User: The target is flavodoxin from Paraferrimonas.

Target sequence: MNRVTLVYGTVYGSAESVAESLEAYFIEQGLTTSLIEEATIDDITQLSPQEDLLIVITSTTGQGDLPETIYPLHQQLSEQFPLLNGLPFKVVALGDSSYTDSYCGAGQKMQTLLEELQGKPLSSMLAIDSLETMEPEQDALAWAQSFIEQRHDASVA

Starting nanobody, numbered sequentially along its chain: QVQLVESGGGLVQPGGSLRLSCAASGFTLSKSGNYWVRQAPGKGPEWLSHMLSSSGYTKYTDSVKGRFTISRDNAKNTLYLQMNSLKPDDTAVYYCVAVKHRRISLVYWGQGTQVTVSS

In silico complex, binder last:
Amino acid sequence: MNRVTLVYGTVYGSAESVAESLEAYFIEQGLTTSLIEEATIDDITQLSPQEDLLIVITSTTGQGDLPETIYPLHQQLSEQFPLLNGLPFKVVALGDSSYTDSYCGAGQKMQTLLEELQGKPLSSMLAIDSLETMEPEQDALAWAQSFIEQRHDASVA
Amino acid sequence: QVQLVESGGGLVQPGGSLRLSCAASGFTLSKSGNYWVRQAPGKGPEWLSHMLSSSGYTKYTDSVKGRFTISRDNAKNTLYLQMNSLKPDDTAVYYCVAVKHRRISLVYWGQGTQVTVSS
């Protein structure tokens, strides 16, 4: 895996800040990165399962709804249903746990859809709760650091 | 066209302070990710600190946390690194780095400025 593509959906900028923190970290690790606002279906379907990692960072609005900046991507993927052939992905969801019925609902919608399209989740969705942290960047970075450490360990012959 | 020019390096005694500047031209520094990186002789690059364009969130590596402070003056299009409680191990060439966010992120490096901490 040589490239990381970061796609985000945000209402107030928190998911953008999380995505940029991850971009910074992966650049520091020597990886080619892309940071895409308002991604389209082509931005996903041109990714290679052998070389690319997709990371989706999204906040939640309304009753578990996707922000307008990522909703069209979800619709295009749902309607065209392109098979991703095991594309590795991670979803990072921002939410507020006081809304128990809709907590991180946008992230869950993206997670479910990418699994239906035969994406390969690196792990379960990361849910970051605004009631527990004012710095969601740190939670996302902790995951990224652990992922890179595991990747280095797996490459040791 | 795009240029990052570091200044403010020099010789300083242990325990001293120094402020590095990085003047940017050809682009708006506040609309890019900003970094300080250092490279000591015979070592690989060490990414010390960054400031995000989207939120202004800052991060420091453990070796400098509490001693170094990243800041930016948007009116002067200039990034700073305030370095306090300097140690001989801080001796290195210090680089300013900027990242423009695109479908392939573009990484720009300055020329570097030498910092030497010695008695």
């Amino acid at each position: 895996m040589n490239r990381v593509t970061l796609v985000y959906g945000t209402v107030y900028g928190s998911a953008e800040s999380v995505a940029e923190s991850l971009e910074a970290y992966f650049i520091e690790q020597g990886l080619t990165t892309s940071l895409i606002e308002e991604a389209t279906i082509d931005d996903i379907t041109q990714l290679s399962p052998q070389e690319d990692l997709l990371i989706v960072i999204t906040s939640t609005t309304g009753q578990g709804d996707l922000p307008e900046t990522i909703y069209p991507l979800h619709q295009q993927l749902s309607e065209q249903f392109p098979l991703l052939n095991g594309l590795p992905f991670k979803v990072v969801a921002l939410g507020d746990s006081s809304y128990t019925d809709s907590y991180c609902g946008a992230g869950q919608k993206m997670q479910t859809l990418l699994e239906e399209l035969q994406g390969k989740p690196l792990s379960s969705m990361l849910a970051i709760d605004s009631l527990e942290t004012m710095e969601p960047e740190q939670d996302a970075l902790a995951w990224a650091q652990s992922f890179i450490e595991q990747r280095h360990d797996a490459s040791v012959a | 066209q795009v240029q990052l020019v570091e200044s403010g390096g020099g010789l300083v005694q242990p325990g001293g302070s120094l402020r590095l500047s990085c003047a940017a031209s050809g682009f708006t520094l506040s609309k890019s990710g900003n970094y300080w990186v250092r490279q000591a002789p015979g070592k690989g690059p060490e990414w010390l600190s960054h400031m995000l364009s989207s939120s202004g969130y800052t991060k420091y590596t453990d070796s400098v946390k509490g001693r170094f402070t990243i800041s930016r003056d948007n009116a002067k299009n200039t990034l700073y690194l305030q370095m306090n409680s300097l140690k001989p191990d801080d001796t290195a060439v210090y680089y300013c780095v900027a990242v423009k966010h695109r479908r392939i992120s573009l990484v720009y490096w300055g020329q570097g400025t030498q910092v030497t901490v010695s008695s």

Advisor: All structures and outcomes discussed here are computed predictions, untested by experiment.

User: What does S53N do in the binder's CDR2?

Advisor: It is predicted to be strongly deleterious. S53 hydrogen-bonds to target E20 through both its backbone and its hydroxyl. The longer asparagine may not fit that arrangement, but this design cannot be placed reliably on the target, so its contacts are unknown. The starting design stays.

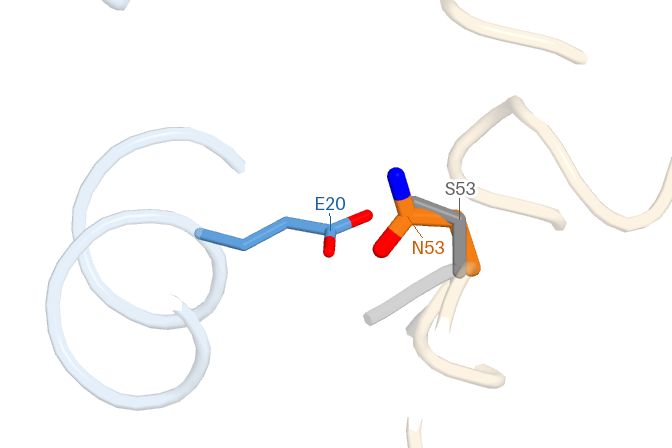
S53N is overlaid on the earlier pose near target E20, with the old side chain gray, the new one orange and the target blue. Throughout, dashed lines are the polar contacts of just the one model drawn; some don't hold up in repeat predictions, and the text doesn't count them.

User: What about L52V together with S53T?

Advisor: Predicted binding is much stronger, making this the best design so far. L52 rests against target E20, whereas V52 lies against target E16 and S17. T53 keeps a hydroxyl and both hydrogen bonds to E20. New bonds also join binder W47 to target E28, binder S54 to target E16, and binder Y57 to the backbone of target Y12. The loop seems to seat better, though neither mutation can be credited alone.

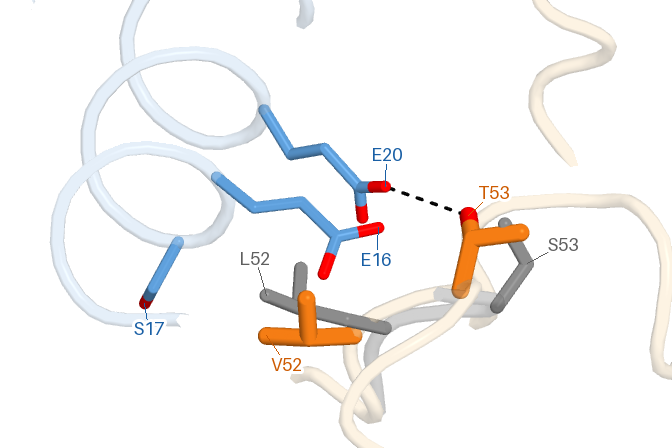
L52V and S53T are shown with target E16, S17 and E20, the old binder overlaid on the new pose.

User: With those two kept, how do H50T and R103G fare?

Advisor: The pair is computed to be highly unfavorable and is dropped. In CDR2, H50 touches and hydrogen-bonds to target E20, while T50 makes no lasting contact. In CDR3, G103 keeps the backbone bond to target S34 but loses arginine's salt bridge to target D43. Binder W47 also loses hold of target E28. Any of these losses could contribute.

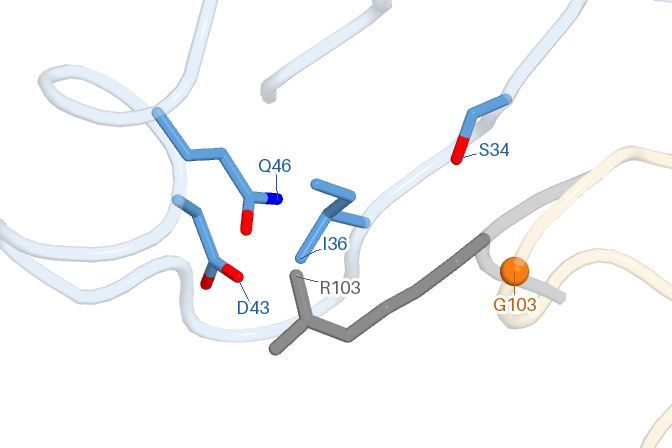
R103G is shown with target S34, I36, D43 and Q46.

User: And V99A, in CDR3?

Advisor: Predicted binding is much weaker, so valine stays. V99 sits against target E23, which alanine hardly reaches, and binder Y57 loses its contacts with target Y12 and G13. Valine's bulk may help support the wider interface.

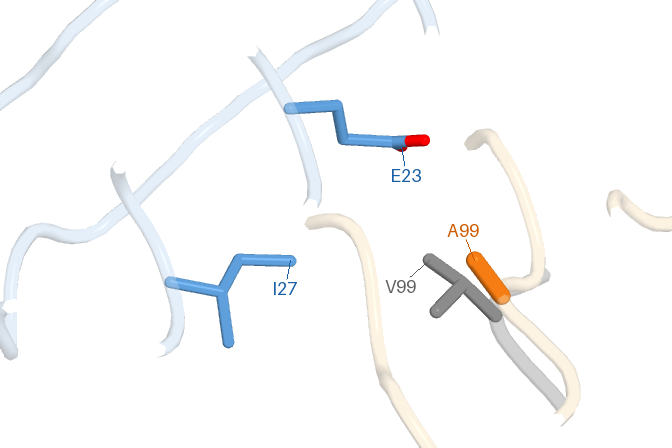
V99A appears beside target E23 and I27.

User: What happens with Y57I in CDR2?

Advisor: This mutation is predicted to be beneficial and is carried forward. Y57 touches target Y12 and G13 and hydrogen-bonds to the Y12 backbone; isoleucine keeps only the G13 contact. However, binder S55 gains a hydrogen bond to target E16, and binder K59 gains one to the backbone of target M134. The smaller side chain may let its neighbors settle closer.

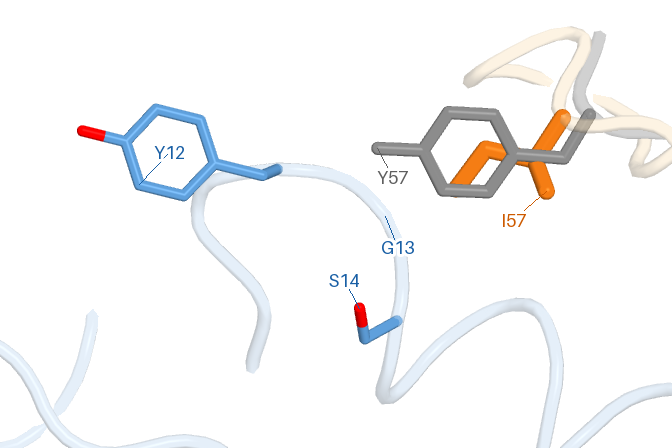
Y57I is shown with target Y12, G13 and S14.

User: How does V99G compare with the best design so far?

Advisor: It is computed to be very unfavorable and is not kept. Glycine loses valine's packing against target E23, although binder S105 gains a hydrogen bond to the backbone of target L35. As with alanine, missing bulk is a likely cause, and glycine may also loosen the loop.

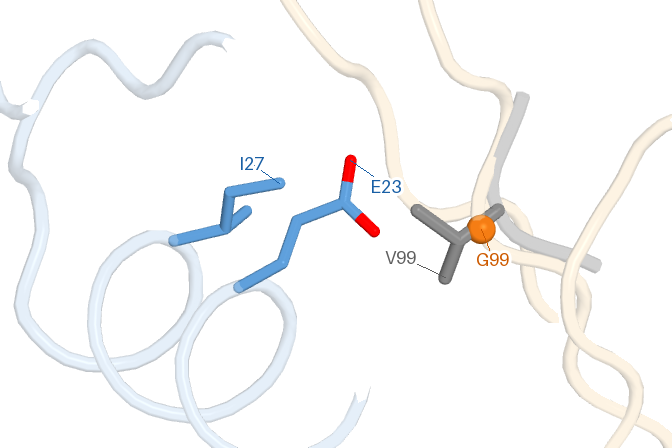
V99G is drawn with target E23 and I27.

User: What if V99T is combined with S105Y?

Advisor: Binding is predicted to be far weaker, and both are discarded. T99 hydrogen-bonds to target E23 in place of valine's packing. In CDR3, S105 bonds to E23 and, through both hydroxyl and backbone, to the backbone of target T33. Y105 gives up these bonds to lie against target I27, T32 and T33. Losing that network is a plausible cost, but the threonine may matter too.

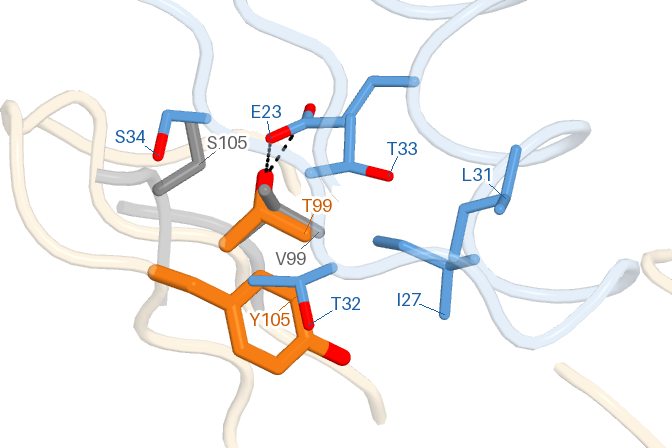
V99T and S105Y are shown near target E23, I27, T32 and T33, the old binder overlaid on the new pose.

User: What do K100E and I104D do in CDR3?

Advisor: Together they are computed to be favorable, and both join the best design so far. Position 100 only grazes target E23 with either side chain. D104 still touches target T32, as isoleucine does, and gains a backbone hydrogen bond to target S34, while binder R103 loses its own. Binder R102 now pairs backbone to backbone with target L35. Better alignment along this target strand may explain the gain, but the two mutations are not separated here.

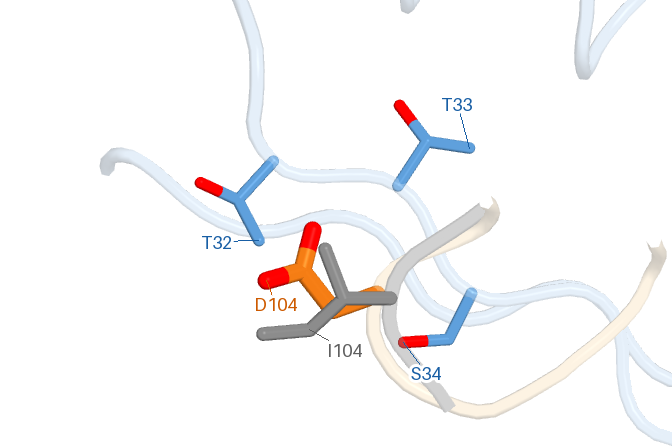
I104D is shown with target T32, T33 and S34.

User: What about R103H?

Advisor: It is predicted to be neutral, and arginine stays. R103 forms a salt bridge with target D43 and a hydrogen bond with target Q46, whereas histidine only brushes target S34, I36 and Q46. Those bonds apparently add little, perhaps because water competes for them.

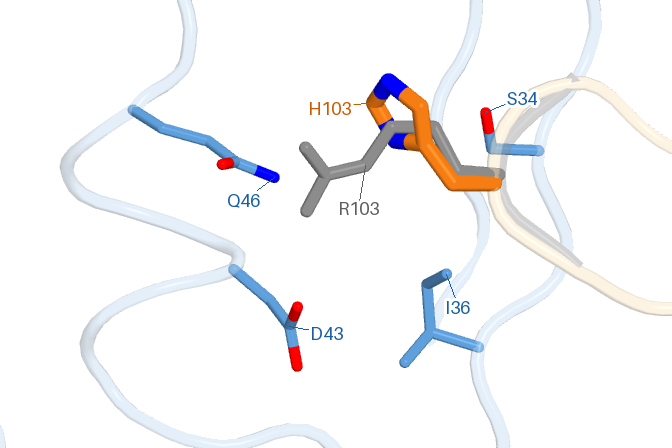
R103H appears with target S34, I36, D43 and Q46.

User: And T53D?

Advisor: Predicted binding weakens sharply, so threonine remains. Aspartate keeps the backbone bond to target E20 but loses the hydroxyl's bond and puts a negative charge near target E16 and E20. Binder S54 and S55 also lose hydrogen bonds to E16. Repulsion from this acidic patch is the likely reason.

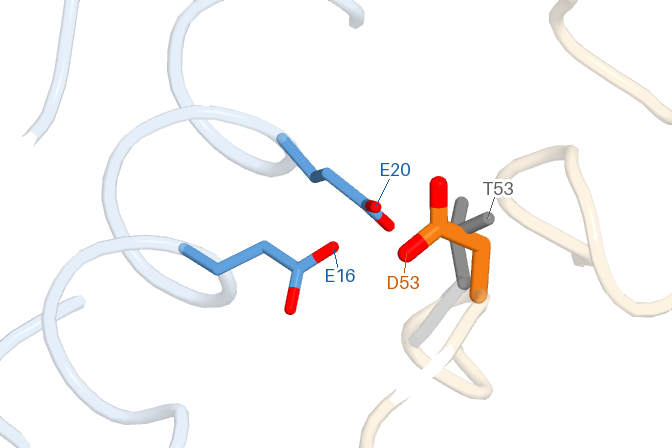
T53D is shown with target E16 and E20.

User: How does a design with V52S and S54Y fare?

Advisor: Predicted binding is essentially unchanged, and neither is adopted. S52 keeps valine's contact with target S17 but not with target E16. At CDR2 position 54, tyrosine retains the backbone bond to E16 and trades serine's side-chain bond for packing against E16 and target E37, plus a hydrogen bond to E37. Gains and losses may cancel.

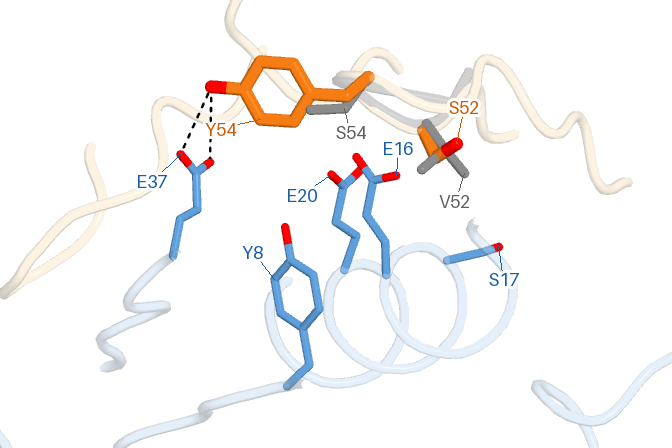
V52S and S54Y are drawn with target E16, S17, E20 and E37.

User: What about S54F with D104V?

Advisor: This pair is predicted to be deleterious and is left out. F54 keeps the backbone bond to target E16 and lies against E16 and target E37, but its side chain cannot hydrogen-bond as serine's does. V104 still touches target T32 but lacks the backbone bond to target S34. Either loss could be responsible.

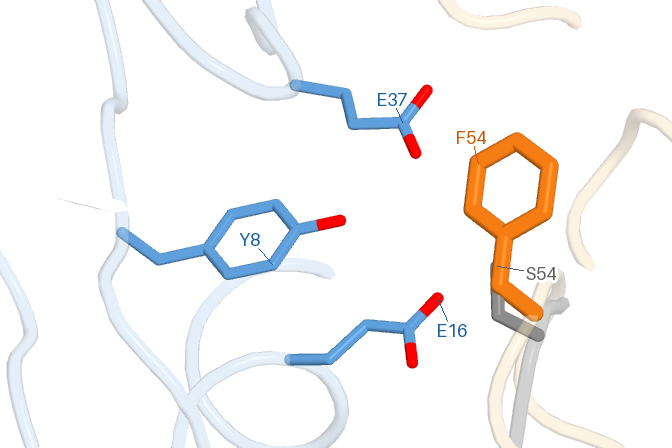
S54F is shown with target Y8, E16 and E37.

User: What does D104L do alone?

Advisor: It is computed to be unfavorable, so aspartate stays. Leucine only skims target T32, T33 and S34, and the backbone bond to S34 passes from binder position 104 back to R103. This suggests that aspartate suits the local loop shape better than a hydrophobic residue does.

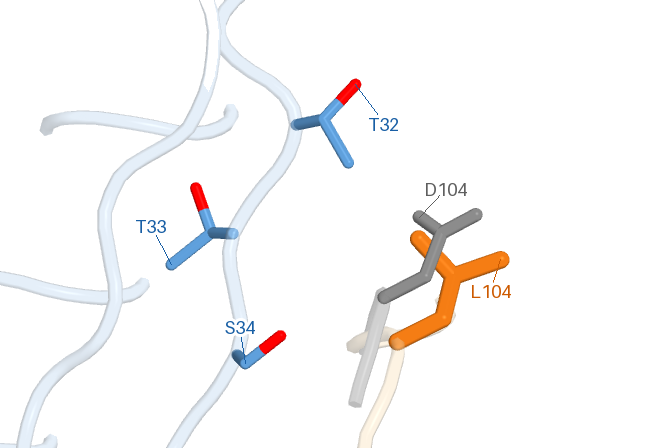
D104L appears beside target T32, T33 and S34.

User: And V52M with R103H?

Advisor: Predicted binding is weaker, and neither is kept. M52 touches target S17 and E20 instead of E16 and S17. H103 rests on target I36, giving up the bonds to target D43 and Q46, and binder W47 loses its hydrogen bond to target E28. Since R103H alone is neutral, the longer methionine is the likelier cause, by itself or in combination.

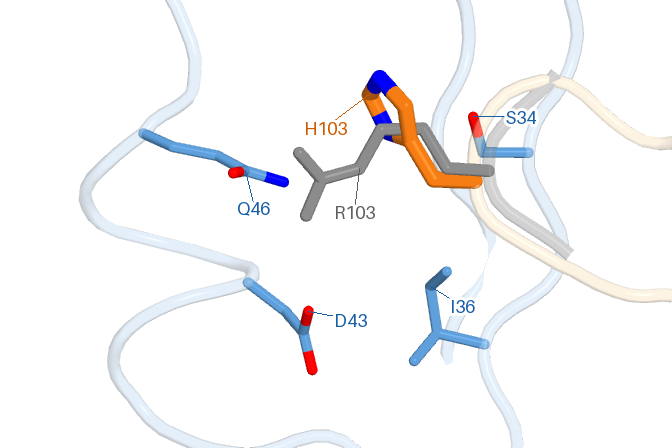
R103H is drawn with target S34, I36, D43 and Q46.

User: What is the effect of H101S in CDR3?

Advisor: The mutation is predicted to be neutral, and histidine is retained. H101 hydrogen-bonds to target E20 and E23 and packs against both and target L35. Serine keeps just the E23 bond and the L35 contact, which seem to suffice.

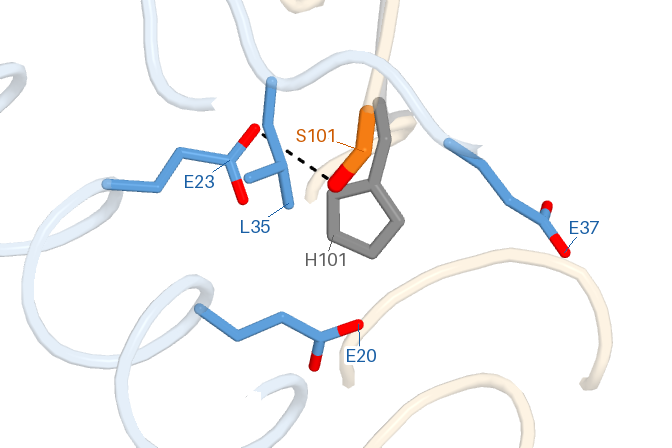
H101S is shown with target E20, E23, L35 and E37.

User: How about V52G with I57Y?

Advisor: The combination is computed to be strongly unfavorable and is set aside. Glycine loses valine's packing against target E16 and S17. Unlike I57, the tyrosine sits away from target G13, touching target S17 and E137 and bonding to target S21. Binder Y35, W47 and S54 each lose a hydrogen bond. The ring may be shifting toward space that valine vacates, disturbing the fit.

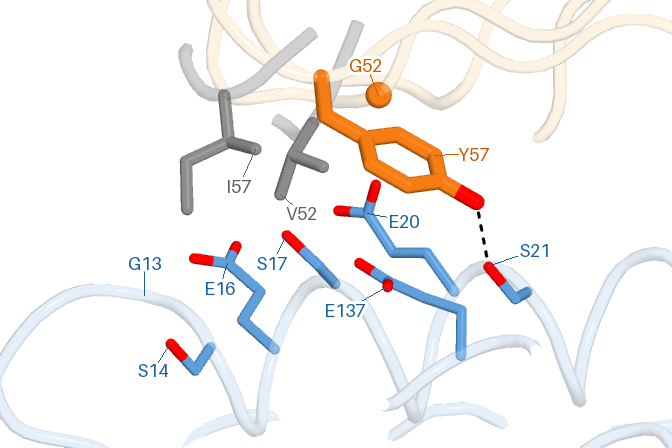
V52G and I57Y appear with target G13, E16, S17, E20, S21 and E137.

User: What do S55Q and S105T do?

Advisor: They are predicted to be highly deleterious, leaving the best design so far unchanged. In CDR2, S55 bonds to target E16 through both backbone and hydroxyl, whereas glutamine finds no stable contact. T105 preserves serine's bonds to target E23 and T33 and adds packing against E23 and target I27. Binder W47 loses target E28, and binder D104 loses target T32. The contacts point toward S55Q, but crowding by threonine cannot be excluded.

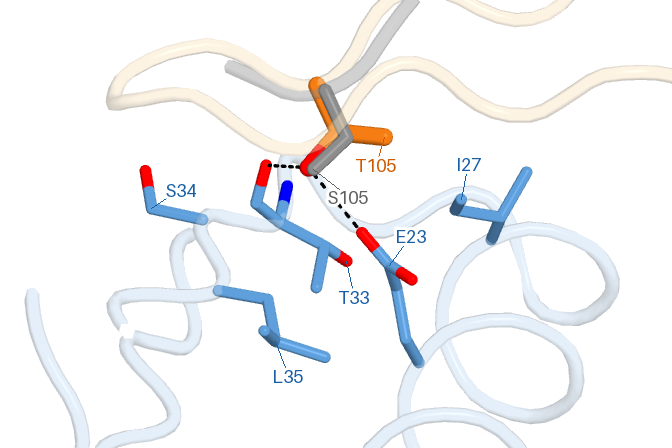
S105T is shown with target E23, I27, T33, S34 and L35.

User: Which design is best overall?

Advisor: It carries L52V, S53T, Y57I, K100E and I104D. Its predicted binding is much stronger than the starting design's, and its interface is modelled with confidence.

Final sequence: QVQLVESGGGLVQPGGSLRLSCAASGFTLSKSGNYWVRQAPGKGPEWLSHMVTSSGITKYTDSVKGRFTISRDNAKNTLYLQMNSLKPDDTAVYYCVAVEHRRDSLVYWGQGTQVTVSS

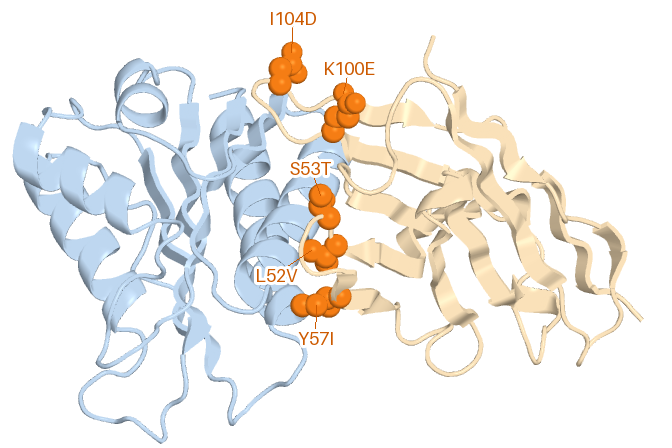
The final complex shows the target in pale blue and the binder in pale orange, with side chains that differ from the start as orange spheres.

User: What does this target want from a binder?

Advisor: The predictions favor small hydrogen-bond donors facing the target's acidic helix. Binder T53, S54 and S55 offer hydroxyls and backbone groups to target E20 and E16, supported by binder H50 at E20 and binder W47 at target E28. Compact hydrophobic residues fit alongside: binder V52 against target E16 and S17, binder I57 against target G13, and binder V99 against target E23.

In CDR3, they favor backbone bonds from R102, D104 and S105 to the target strand from T33 to L35, with the S105 hydroxyl also reaching target E23. Binder positions 101 and 103 are more forgiving, accepting serine and histidine respectively.

In the binder, the predictions argue against aspartate or asparagine at 53, shrinking V99, and leucine at 104. Glycine or methionine at 52, threonine at 50, and larger residues at 55 or 105 also look risky, though that evidence comes only from paired mutations.